The target is a bacterial envelope stress response protein of the Asp23/Gls24 family, or possibly one domain of it. The site spans a helix, neighbouring strands and loops.

Target sequence: MKGEVNVDISPNVIVSIASKAAMEVKGVYGLETPSNVSFLRRPQPHGVKVGISDNKIRLEIYIIAEEGFYLPEVGLNLQEHIKEEVERTTGMNVERVDVYIQGIHFSKSEEVEE

The binder is an antibody Fv, which starts as: VH: QVQLQQSGPELVRPGVSVKISCKGSGYTFTDHIIHWVKQSHAESLEWIGVILPKRGTTNYNQKFKDKATMTVDISSSTAYLELARLTSEDSAIYYCARPMSKSSGGSYWGQGTLVTVSS VL: DIVMTQTPKFLLVSAGDKVTITCKASQSVGSYITWYQQKPGQSPKLLIYYASKRFTGVPDRFTGSGYGTDFTFTISTVQAEDLAVYFCQQYSTVTVTFGGGTKVEIK

Co-folded model of the target and the binder:
């Protein structure tokens, strides 16, 4: 049978892959659900929203960044790495990864260099 | 030691395209993002977008999504900005810029490329 | 996008005067504000980053302050060579936005 095989990938699987990929990026302290979602008490993975339409994935990633990193670069690294890992693992096309920096984690006494 | 050397001025007619280059030296080109910035007047800086050279990942200002195309050539350590369907509104100085470090928030800037669209 | 509202648009001052420029962000940017100086015919040059940190070699007369949405840049005793356009820039998100610039002219 050489026909196309469509596998329905659970959004929760996609969230798990994206969450792990996000935490691998330098400058990411953690993931955080937006405040407008935090009171919903759903089994939503914190910090990741998934939309699937026309066999394409759209992701929204909400992070707490580590202080002392250049945030536009952290964002771009997140976009690239998450897209790569989700596409590699699921075989699905990731149309868009939007990154939102919700806050900054400060390390006491840490001196920020170059 | 870090230098961003841009291509020379362009004088073009409306409706054509132009491609500006930005050659990076003194650092590992694939390790750093490149911003593109438009300066229409002395008091007007607009962010066009950013490119990560390693795989060509881009993020554009929505304003420029249909105007600008950012690419890189890793083998020559050169970033490119292509501007399509030029009008007089596109006359500006265009800069490339690379962040200085993970902490400073500032950038190294190219010398700028003047694009003049004459009618 | 985060809108950076910079005021005033221009200042005409005498050498020795204090210059104060403000930027207001449409949402909190923490301390992620950079101030650039651009002299005529030159590329922008970094003066202040992280709201208040002077870049190496920048004279003490240049200072920055603020947090969140309201930021101030000050030249305590302006000198003739400070004739330039000054820009704030936020880098607190994946996008970058600039203030509208302040032209400083010296009488």
């Amino acid at each position: 049978m050489k026909g196309e095989v469509n596998v329905d990938i659970s959004p929760n699987v996609i969230v798990s892959i994206a969450s792990k990929a996000a935490m691998e990026v330098k400058g990411v302290y953690g993931l955080e659900t937006p405040s407008n979602v935090s009171f919903l008490r759903r089994p939503q993975p914190h910090g990741v929203k998934v939309g699937i339409s026309d066999n394409k994935i759209r992701l929204e990633i909400y992070i707490i960044a580590e202080e002392g990193f250049y945030l536009p670069e952290v964002g771009l690294n997140l976009q690239e790495h998450i897209k790569e890992e989700v596409e590699r693992t699921t075989g699905m096309n990731v149309e868009r990864v939007d990154v939102y920096i919700q806050g900054i984690h400060f390390s006491k006494s840490e001196e920020v260099e170059e | 030691q870090v230098q961003l050397q841009q291509s020379g001025p362009e004088l073009v007619r409306p409706g054509v395209s132009v491609k500006i280059s930005c050659k990076g030296s003194g650092y590992t080109f694939t390790d750093h993002i490149i911003h593109w910035v438009k300066q229409s007047h002395a008091e007007s800086l607009e962010w066009i977008g950013v490119i990560l050279p390693k795989r060509g990942t881009t993020n554009y200002n929505q304003k420029f999504k249909d105007k600008a195309t950012m690419t890189v050539d890793i083998s020559s350590s050169t970033a490119y900005l292509e501007l399509a369907r030029l009008t007089s509104e596109d006359s500006a100085i265009y800069y490339c810029a690379r962040p200085m470090s993970k902490s400073s928030g500032g950038s190294y800037w190219g010398q700028g490329t003047l694009v003049t669209v004459s009618s | 996008d985060i809108v950076m509202t910079q005021t005033p648009k221009f200042l005409l001052v005498s050498a020795g005067d204090k210059v104060t420029i403000t930027c207001k962000a449409s949402q909190s940017v923490g301390s992620y504000i950079t101030w650039y100086q651009q002299k005529p015919g030159q590329s922008p040059k970094l003066l202040i980053y992280y709201a208040s940190k002077r870049f190496t070699g920048v004279p003490d007369r240049f200072t920055g302050s603020g947090y969140g949405t309201d930021f101030t840049f000050t030249i305590s005793t302006v000198q003739a060579e400070d004739l330039a356009v000054y820009f704030c820039q936020q880098y607190s998100t994946v996008t970058v936005t600039f203030g509208g610039g302040t032209k400083v002219e010296i009488k």

All structures and binding outcomes here come from computation, not measurement. Numbering runs sequentially along each chain. Binder residues are marked heavy or light; unmarked residues belong to the target. Each round is compared with the parent sequence, the best design up to that point.

Problem: What happens with heavy S101A and light Y91R, in CDR-H3 and CDR-L3?

Solution: Predicted binding is weaker. Heavy Ser101 only grazes Tyr70, and alanine makes no lasting contact. Light Tyr91 rests against Tyr70 and Pro72, whereas arginine keeps only Tyr70. An aromatic ring may fit these two rings better, though either swap could be responsible.

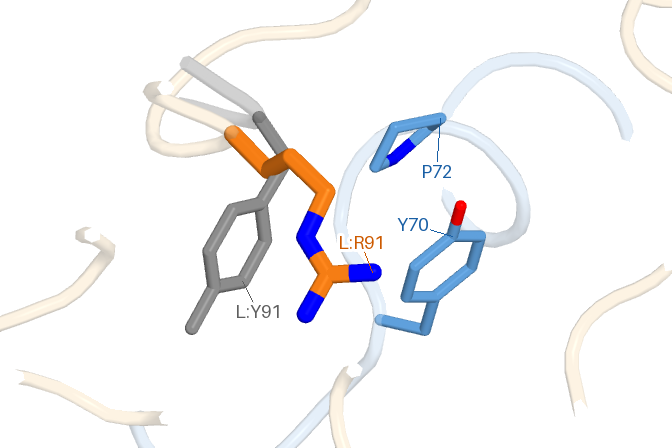
Light Y91R beside Tyr70 and Pro72, with the old side chain gray, the new one orange and target residues blue. These views use one predicted model apiece and draw its polar contacts as dashes; only those that persist from model to model count as bonds in the text.

Problem: How does heavy I33L, in CDR-H1, fare?

Solution: Predicted binding is essentially unchanged, so the parent sequence stays. Leucine covers Tyr70, Glu73 and Leu76 just as isoleucine does, as befits a similar hydrophobic side chain. Heavy Lys102 loses its contact with Phe69 at no evident cost.

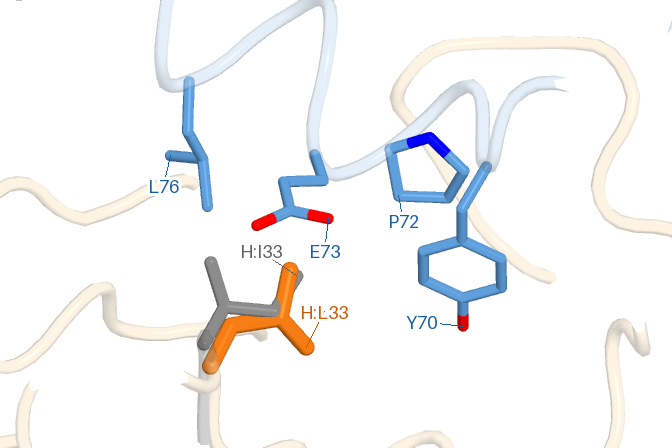
Heavy I33L with Tyr70, Pro72, Glu73 and Leu76.

Problem: What follows from heavy H35I in CDR-H1 with heavy L52E in CDR-H2?

Solution: The design ranks far lower, and its position on the target cannot be modelled reliably. In the parent sequence, heavy His35 hydrogen-bonds to Tyr70 and heavy Leu52 lies against Leu76. Isoleucine cannot make that bond, and glutamate would bring negative charge near Glu80. Either could account for the result.

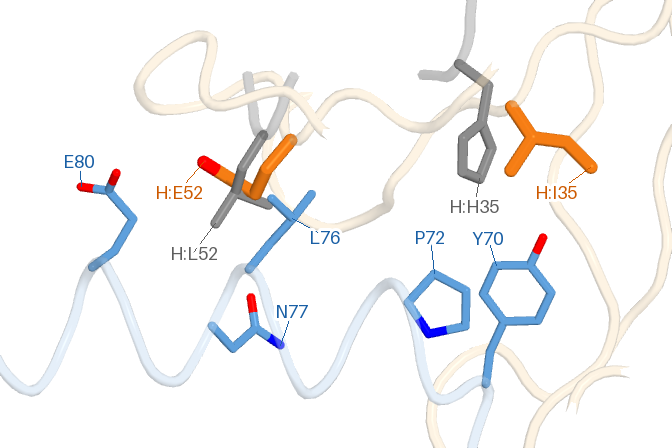
Heavy L52E and H35I with Tyr70, Pro72, Leu76, Asn77 and Glu80.

Problem: What about heavy V50F in CDR-H2 with light Y91S?

Solution: Predicted binding is much weaker, again without a trustworthy binding geometry. Heavy Val50 normally meets Leu76, where phenylalanine may be too bulky. Serine at light 91 removes the ring that covers Tyr70 and Pro72. The two effects cannot be separated.

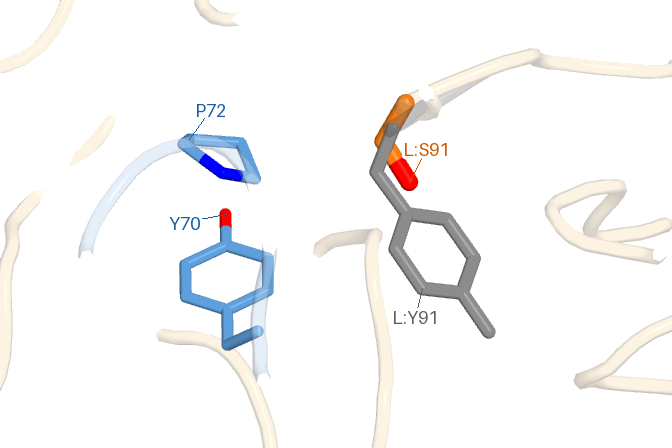
Light Y91S with Tyr70 and Pro72.

Problem: How do heavy I33K and light T93L, in CDR-L3, affect the design?

Solution: This is expected to be a much weaker binder, and no dependable complex emerges. Lysine puts a charge where heavy Ile33 nestles against Tyr70, Glu73 and Leu76, and burying it could be costly despite the nearby glutamate. Light Thr93 only brushes Leu71, Pro72 and Ile101, but its swap may contribute too.

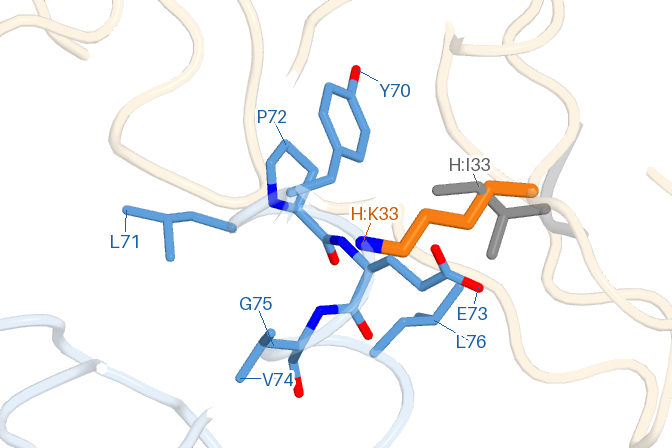
Heavy I33K, laid onto the parent sequence's pose, with the target stretch from Tyr70 to Leu76.

Problem: What comes of heavy R55T in CDR-H2 with light V94F in CDR-L3?

Solution: Predicted binding is greatly reduced. Heavy Arg55 forms salt bridges with Glu80 and Glu84, while threonine merely touches Glu80. Light Val94 contacts Val99, and phenylalanine adds Pro72, Gly75, Leu76 and Gln79. Light Tyr32 also gains hydrogen bonds to the target backbone. The lost charge pairing may outweigh these gains, or the larger ring may itself fit poorly.

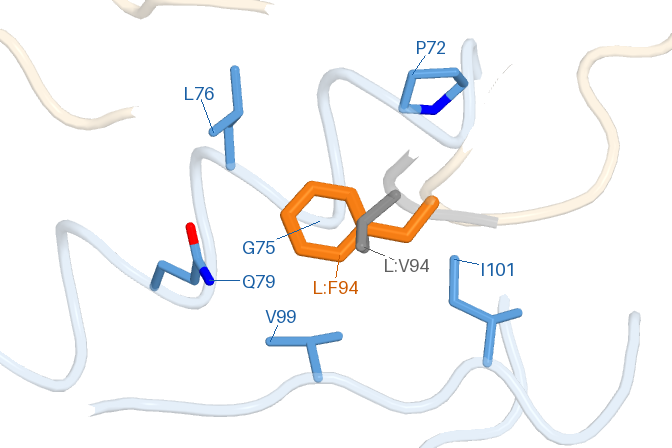
Light V94F with Pro72, Gly75, Leu76, Gln79, Val99 and Ile101.

Problem: What if light T93L is paired with light Y50E, in CDR-L2?

Solution: The pair ranks lower. Light Tyr50 hydrogen-bonds to Glu67, whereas glutamate holds no contact and may be repelled. Leucine at light 93 stays as peripheral as threonine, which points tentatively to light Y50E. A new salt bridge from heavy Lys102 to Glu73 does not make up the difference.

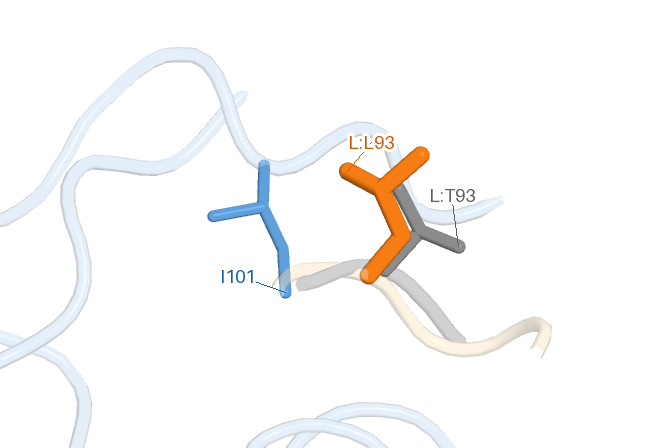
Light T93L near Ile101.

Problem: What does heavy N59F, in CDR-H2, do alone?

Solution: It is predicted to be harmful. Asparagine skims Leu76 and Gln79, and phenylalanine presses on Gln79. However, heavy Ile33 loses Leu76, heavy Lys102 loses Phe69 and light Val94 loses Val99, suggesting that the ring disturbs the wider fit.

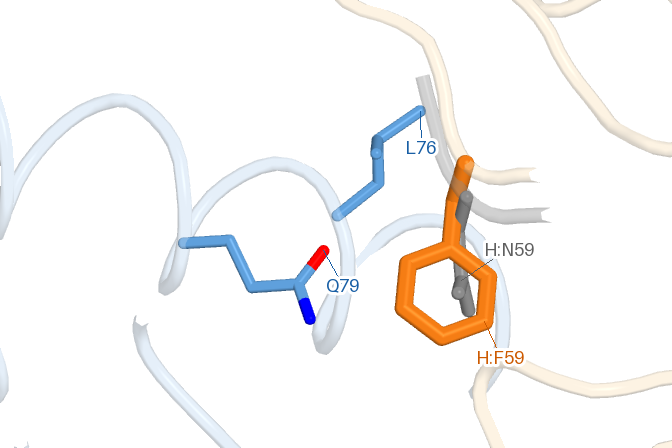
Heavy N59F with Leu76 and Gln79.

Problem: How does heavy N59Y compare with the parent sequence?

Solution: Predicted binding is far weaker. Like asparagine, tyrosine hardly reaches Leu76 and Gln79, and heavy Lys102 lets go of Phe69. These contacts do not explain so large a drop, but both aromatic swaps suggest that this position dislikes bulky rings.

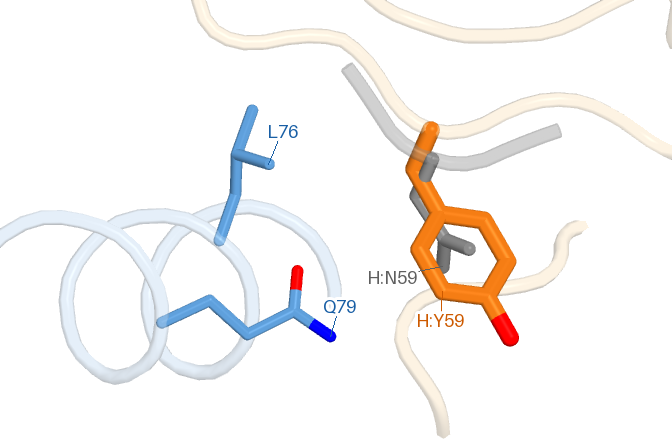
Heavy N59Y with Leu76 and Gln79.

Problem: What is the effect of light S92W, in CDR-L3?

Solution: Predicted binding is stronger, and this becomes the parent sequence. Serine scarcely meets Leu71 and Ile101, while tryptophan spreads over both and Ile104, a hydrophobic patch. Elsewhere, heavy Asn59 gains a hydrogen bond to Gln79, heavy Lys102 a salt bridge to Glu73 and heavy Ile33 a contact with Pro72, although contacts with Phe69 and Val99 lapse. The benefit could come from the ring's packing or from this broader resettling.

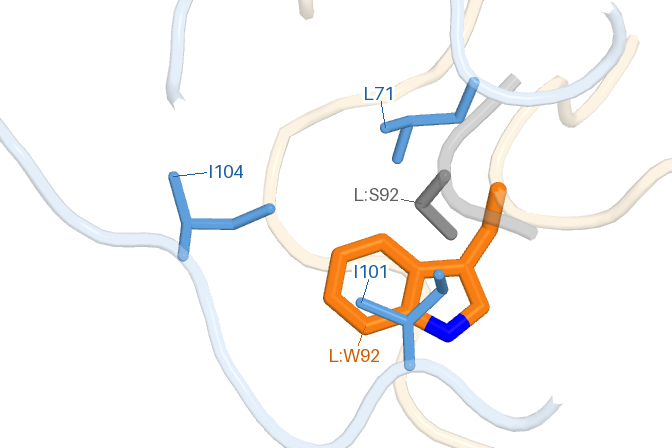
Light S92W with Leu71, Ile101 and Ile104.

Problem: Where do heavy S101Q and light T93S leave the design?

Solution: It ranks far lower. Glutamine at heavy 101 loses serine's faint touch on Tyr70, and light 93 stays just within reach of Pro72. The larger changes are indirect: heavy Lys102 loses its backbone hydrogen bond with Tyr70 and its salt bridge to Glu73, and heavy Asn59 its bond to Gln79. One or both swaps may alter loop shape.

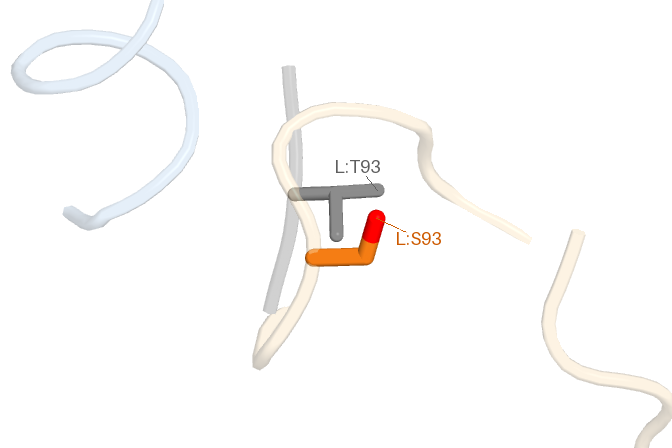
Light T93S, with no target residue close enough to be drawn.

Problem: What results from heavy L52K with light V29I, in CDR-L1?

Solution: Predicted binding is improved, and both swaps enter the parent sequence. Heavy Leu52 lies against Leu76 and Asn77; lysine instead hydrogen-bonds to Asn77 and forms a salt bridge with Glu80, while heavy Arg55 stops packing against Glu80. Light 29 has no persistent contact before or after. Positive charge beside the acidic helix is the likelier cause, though neither swap is tried alone.

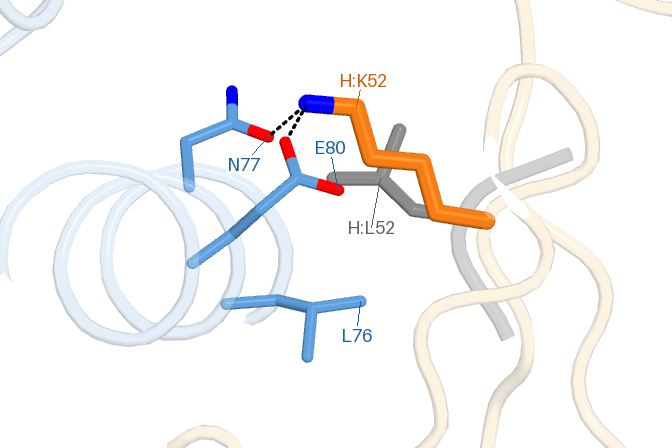
Heavy L52K with Leu76, Asn77 and Glu80.

Problem: How do heavy T57K, in CDR-H2, and light V94S perform together?

Solution: A much weaker binder is expected. Heavy Thr57 hydrogen-bonds to Glu80, whereas lysine leans on Leu76 and Glu80 without that bond or a salt bridge. Light Val94, now against Gly75 and Leu76, gives way to a serine that only grazes Pro72. Heavy Asn59 also loses its bond to Gln79. Both polar and hydrophobic losses may matter.

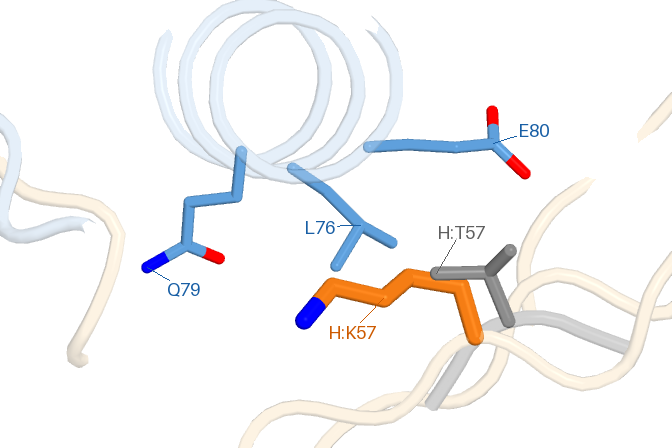
Heavy T57K with Leu76, Gln79 and Glu80.

Problem: What happens with heavy N59S and heavy S103L, in CDR-H3?

Solution: Predicted binding is about the same, and neither swap is kept. Serine at heavy 59 gives up the hydrogen bond to Gln79. Heavy Ser103 barely reaches Gly68, while leucine settles against Phe69. Loss and gain may cancel, or both may be minor.

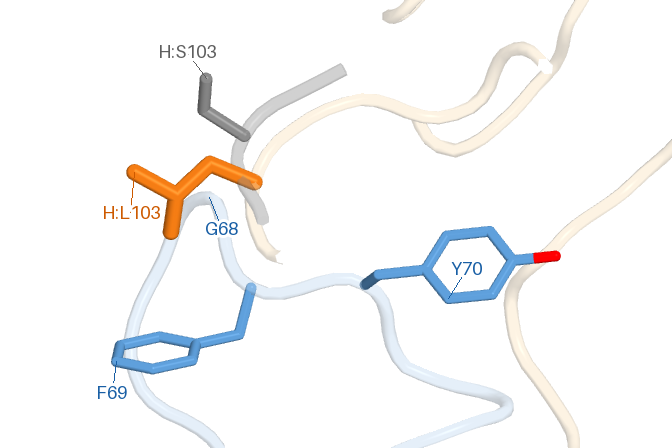
Heavy S103L with Gly68, Phe69 and Tyr70.

Problem: What does heavy I33L do alongside light W92G?

Solution: The design ranks higher and becomes the parent sequence. Heavy Ile33 at this stage contacts Tyr70 and Glu73, and leucine adds Leu76. Glycine gives up tryptophan's packing, only brushing Leu71 and Ile104. Gln79 loses its bond to heavy Asn59 but gains contact with heavy Thr57 and a hydrogen bond to the backbone of heavy Thr58, while heavy Arg55 packs against Glu80 again.

Heavy I33L alone is neutral in an earlier parent, so glycine or the combination may let the loops seat better. Tryptophan's packing is evidently dispensable here.

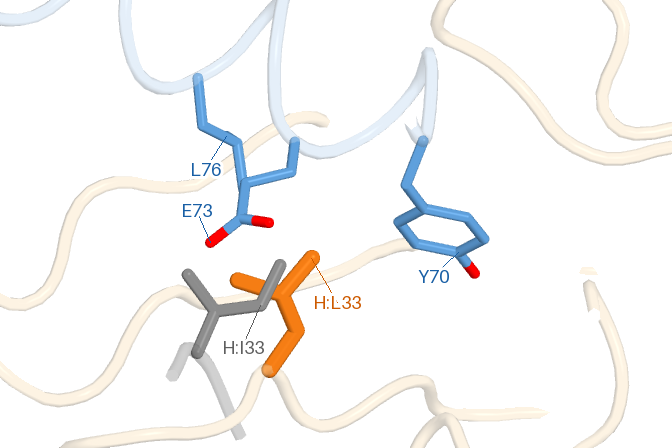
Heavy I33L with Tyr70, Glu73 and Leu76.

Problem: How does light V94T fare?

Solution: It is predicted to be harmless, but is not carried forward. Valine now touches Gly75, Val99 and Ile101, and threonine keeps the latter two. Their similar branched shapes probably explain the tolerance.

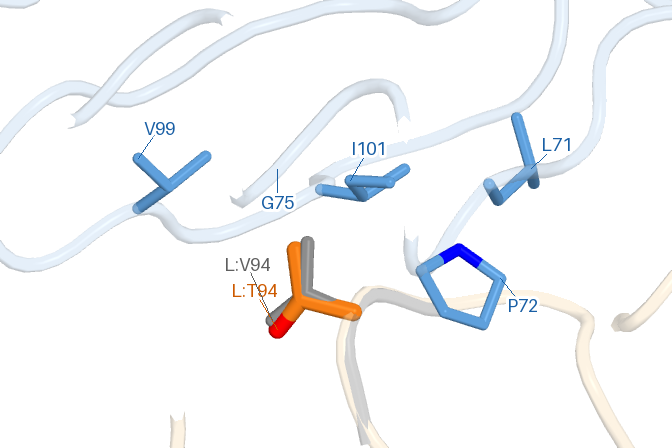
Light V94T with Leu71, Pro72, Gly75, Val99 and Ile101.

Problem: What follows from light G30I, in CDR-L1, with light G92V?

Solution: Predicted binding is sharply reduced. Light Gly30 skims Ile104 and Phe106, and isoleucine rests on Ile104. Valine at light 92 remains marginal, near Leu71 and Ile101. Heavy Thr57 and heavy Thr58 lose their hold on Gln79, and light Tyr32 its hydrogen bond to the Gly68 backbone. Branched side chains may restrict loop conformations that glycine allows, though neither swap is isolated.

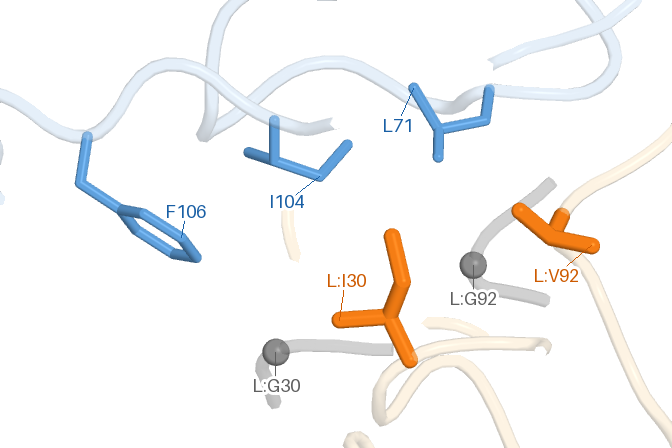
Light G92V and G30I with Leu71, Ile104 and Phe106.

The best design overall carries heavy I33L and L52K and light V29I and S92G. Its predicted binding is far stronger than that of the start, with a confidently modelled interface.

Final sequence: VH: QVQLQQSGPELVRPGVSVKISCKGSGYTFTDHLIHWVKQSHAESLEWIGVIKPKRGTTNYNQKFKDKATMTVDISSSTAYLELARLTSEDSAIYYCARPMSKSSGGSYWGQGTLVTVSS VL: DIVMTQTPKFLLVSAGDKVTITCKASQSIGSYITWYQQKPGQSPKLLIYYASKRFTGVPDRFTGSGYGTDFTFTISTVQAEDLAVYFCQQYGTVTVTFGGGTKVEIK

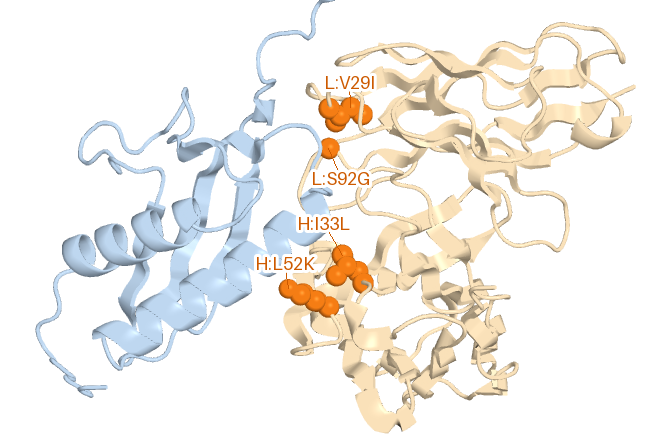
The final complex, with the target pale blue, the binder pale orange and side chains that differ from the start as orange spheres.

The predictions favor a binder that encloses Tyr70, Pro72 and Leu76, using leucine or isoleucine at heavy 33, valine at heavy 50, proline at heavy 99 and tyrosine at light 91, with heavy His35 hydrogen-bonding to Tyr70. Along the acidic helix, they favor heavy Lys52 and heavy Arg55 paired with Glu80 and Glu84, and heavy Thr57 hydrogen-bonding to Glu80.

On the light chain, the favored design keeps light Tyr50 for Glu67, light Tyr32 for Leu71, Ile104 and the loop backbone, and a small branched residue at light 94 for Val99 and Ile101. Light 92 does well as tryptophan, and better as glycine alongside heavy Leu33, so more contact is not always the answer.

The clearest thing to avoid is an aromatic ring at heavy 59. Paired swaps also caution against acidic residues facing the target's glutamates, lysine at heavy 33 or 57, and branched replacements for the glycines at light 30 and 92.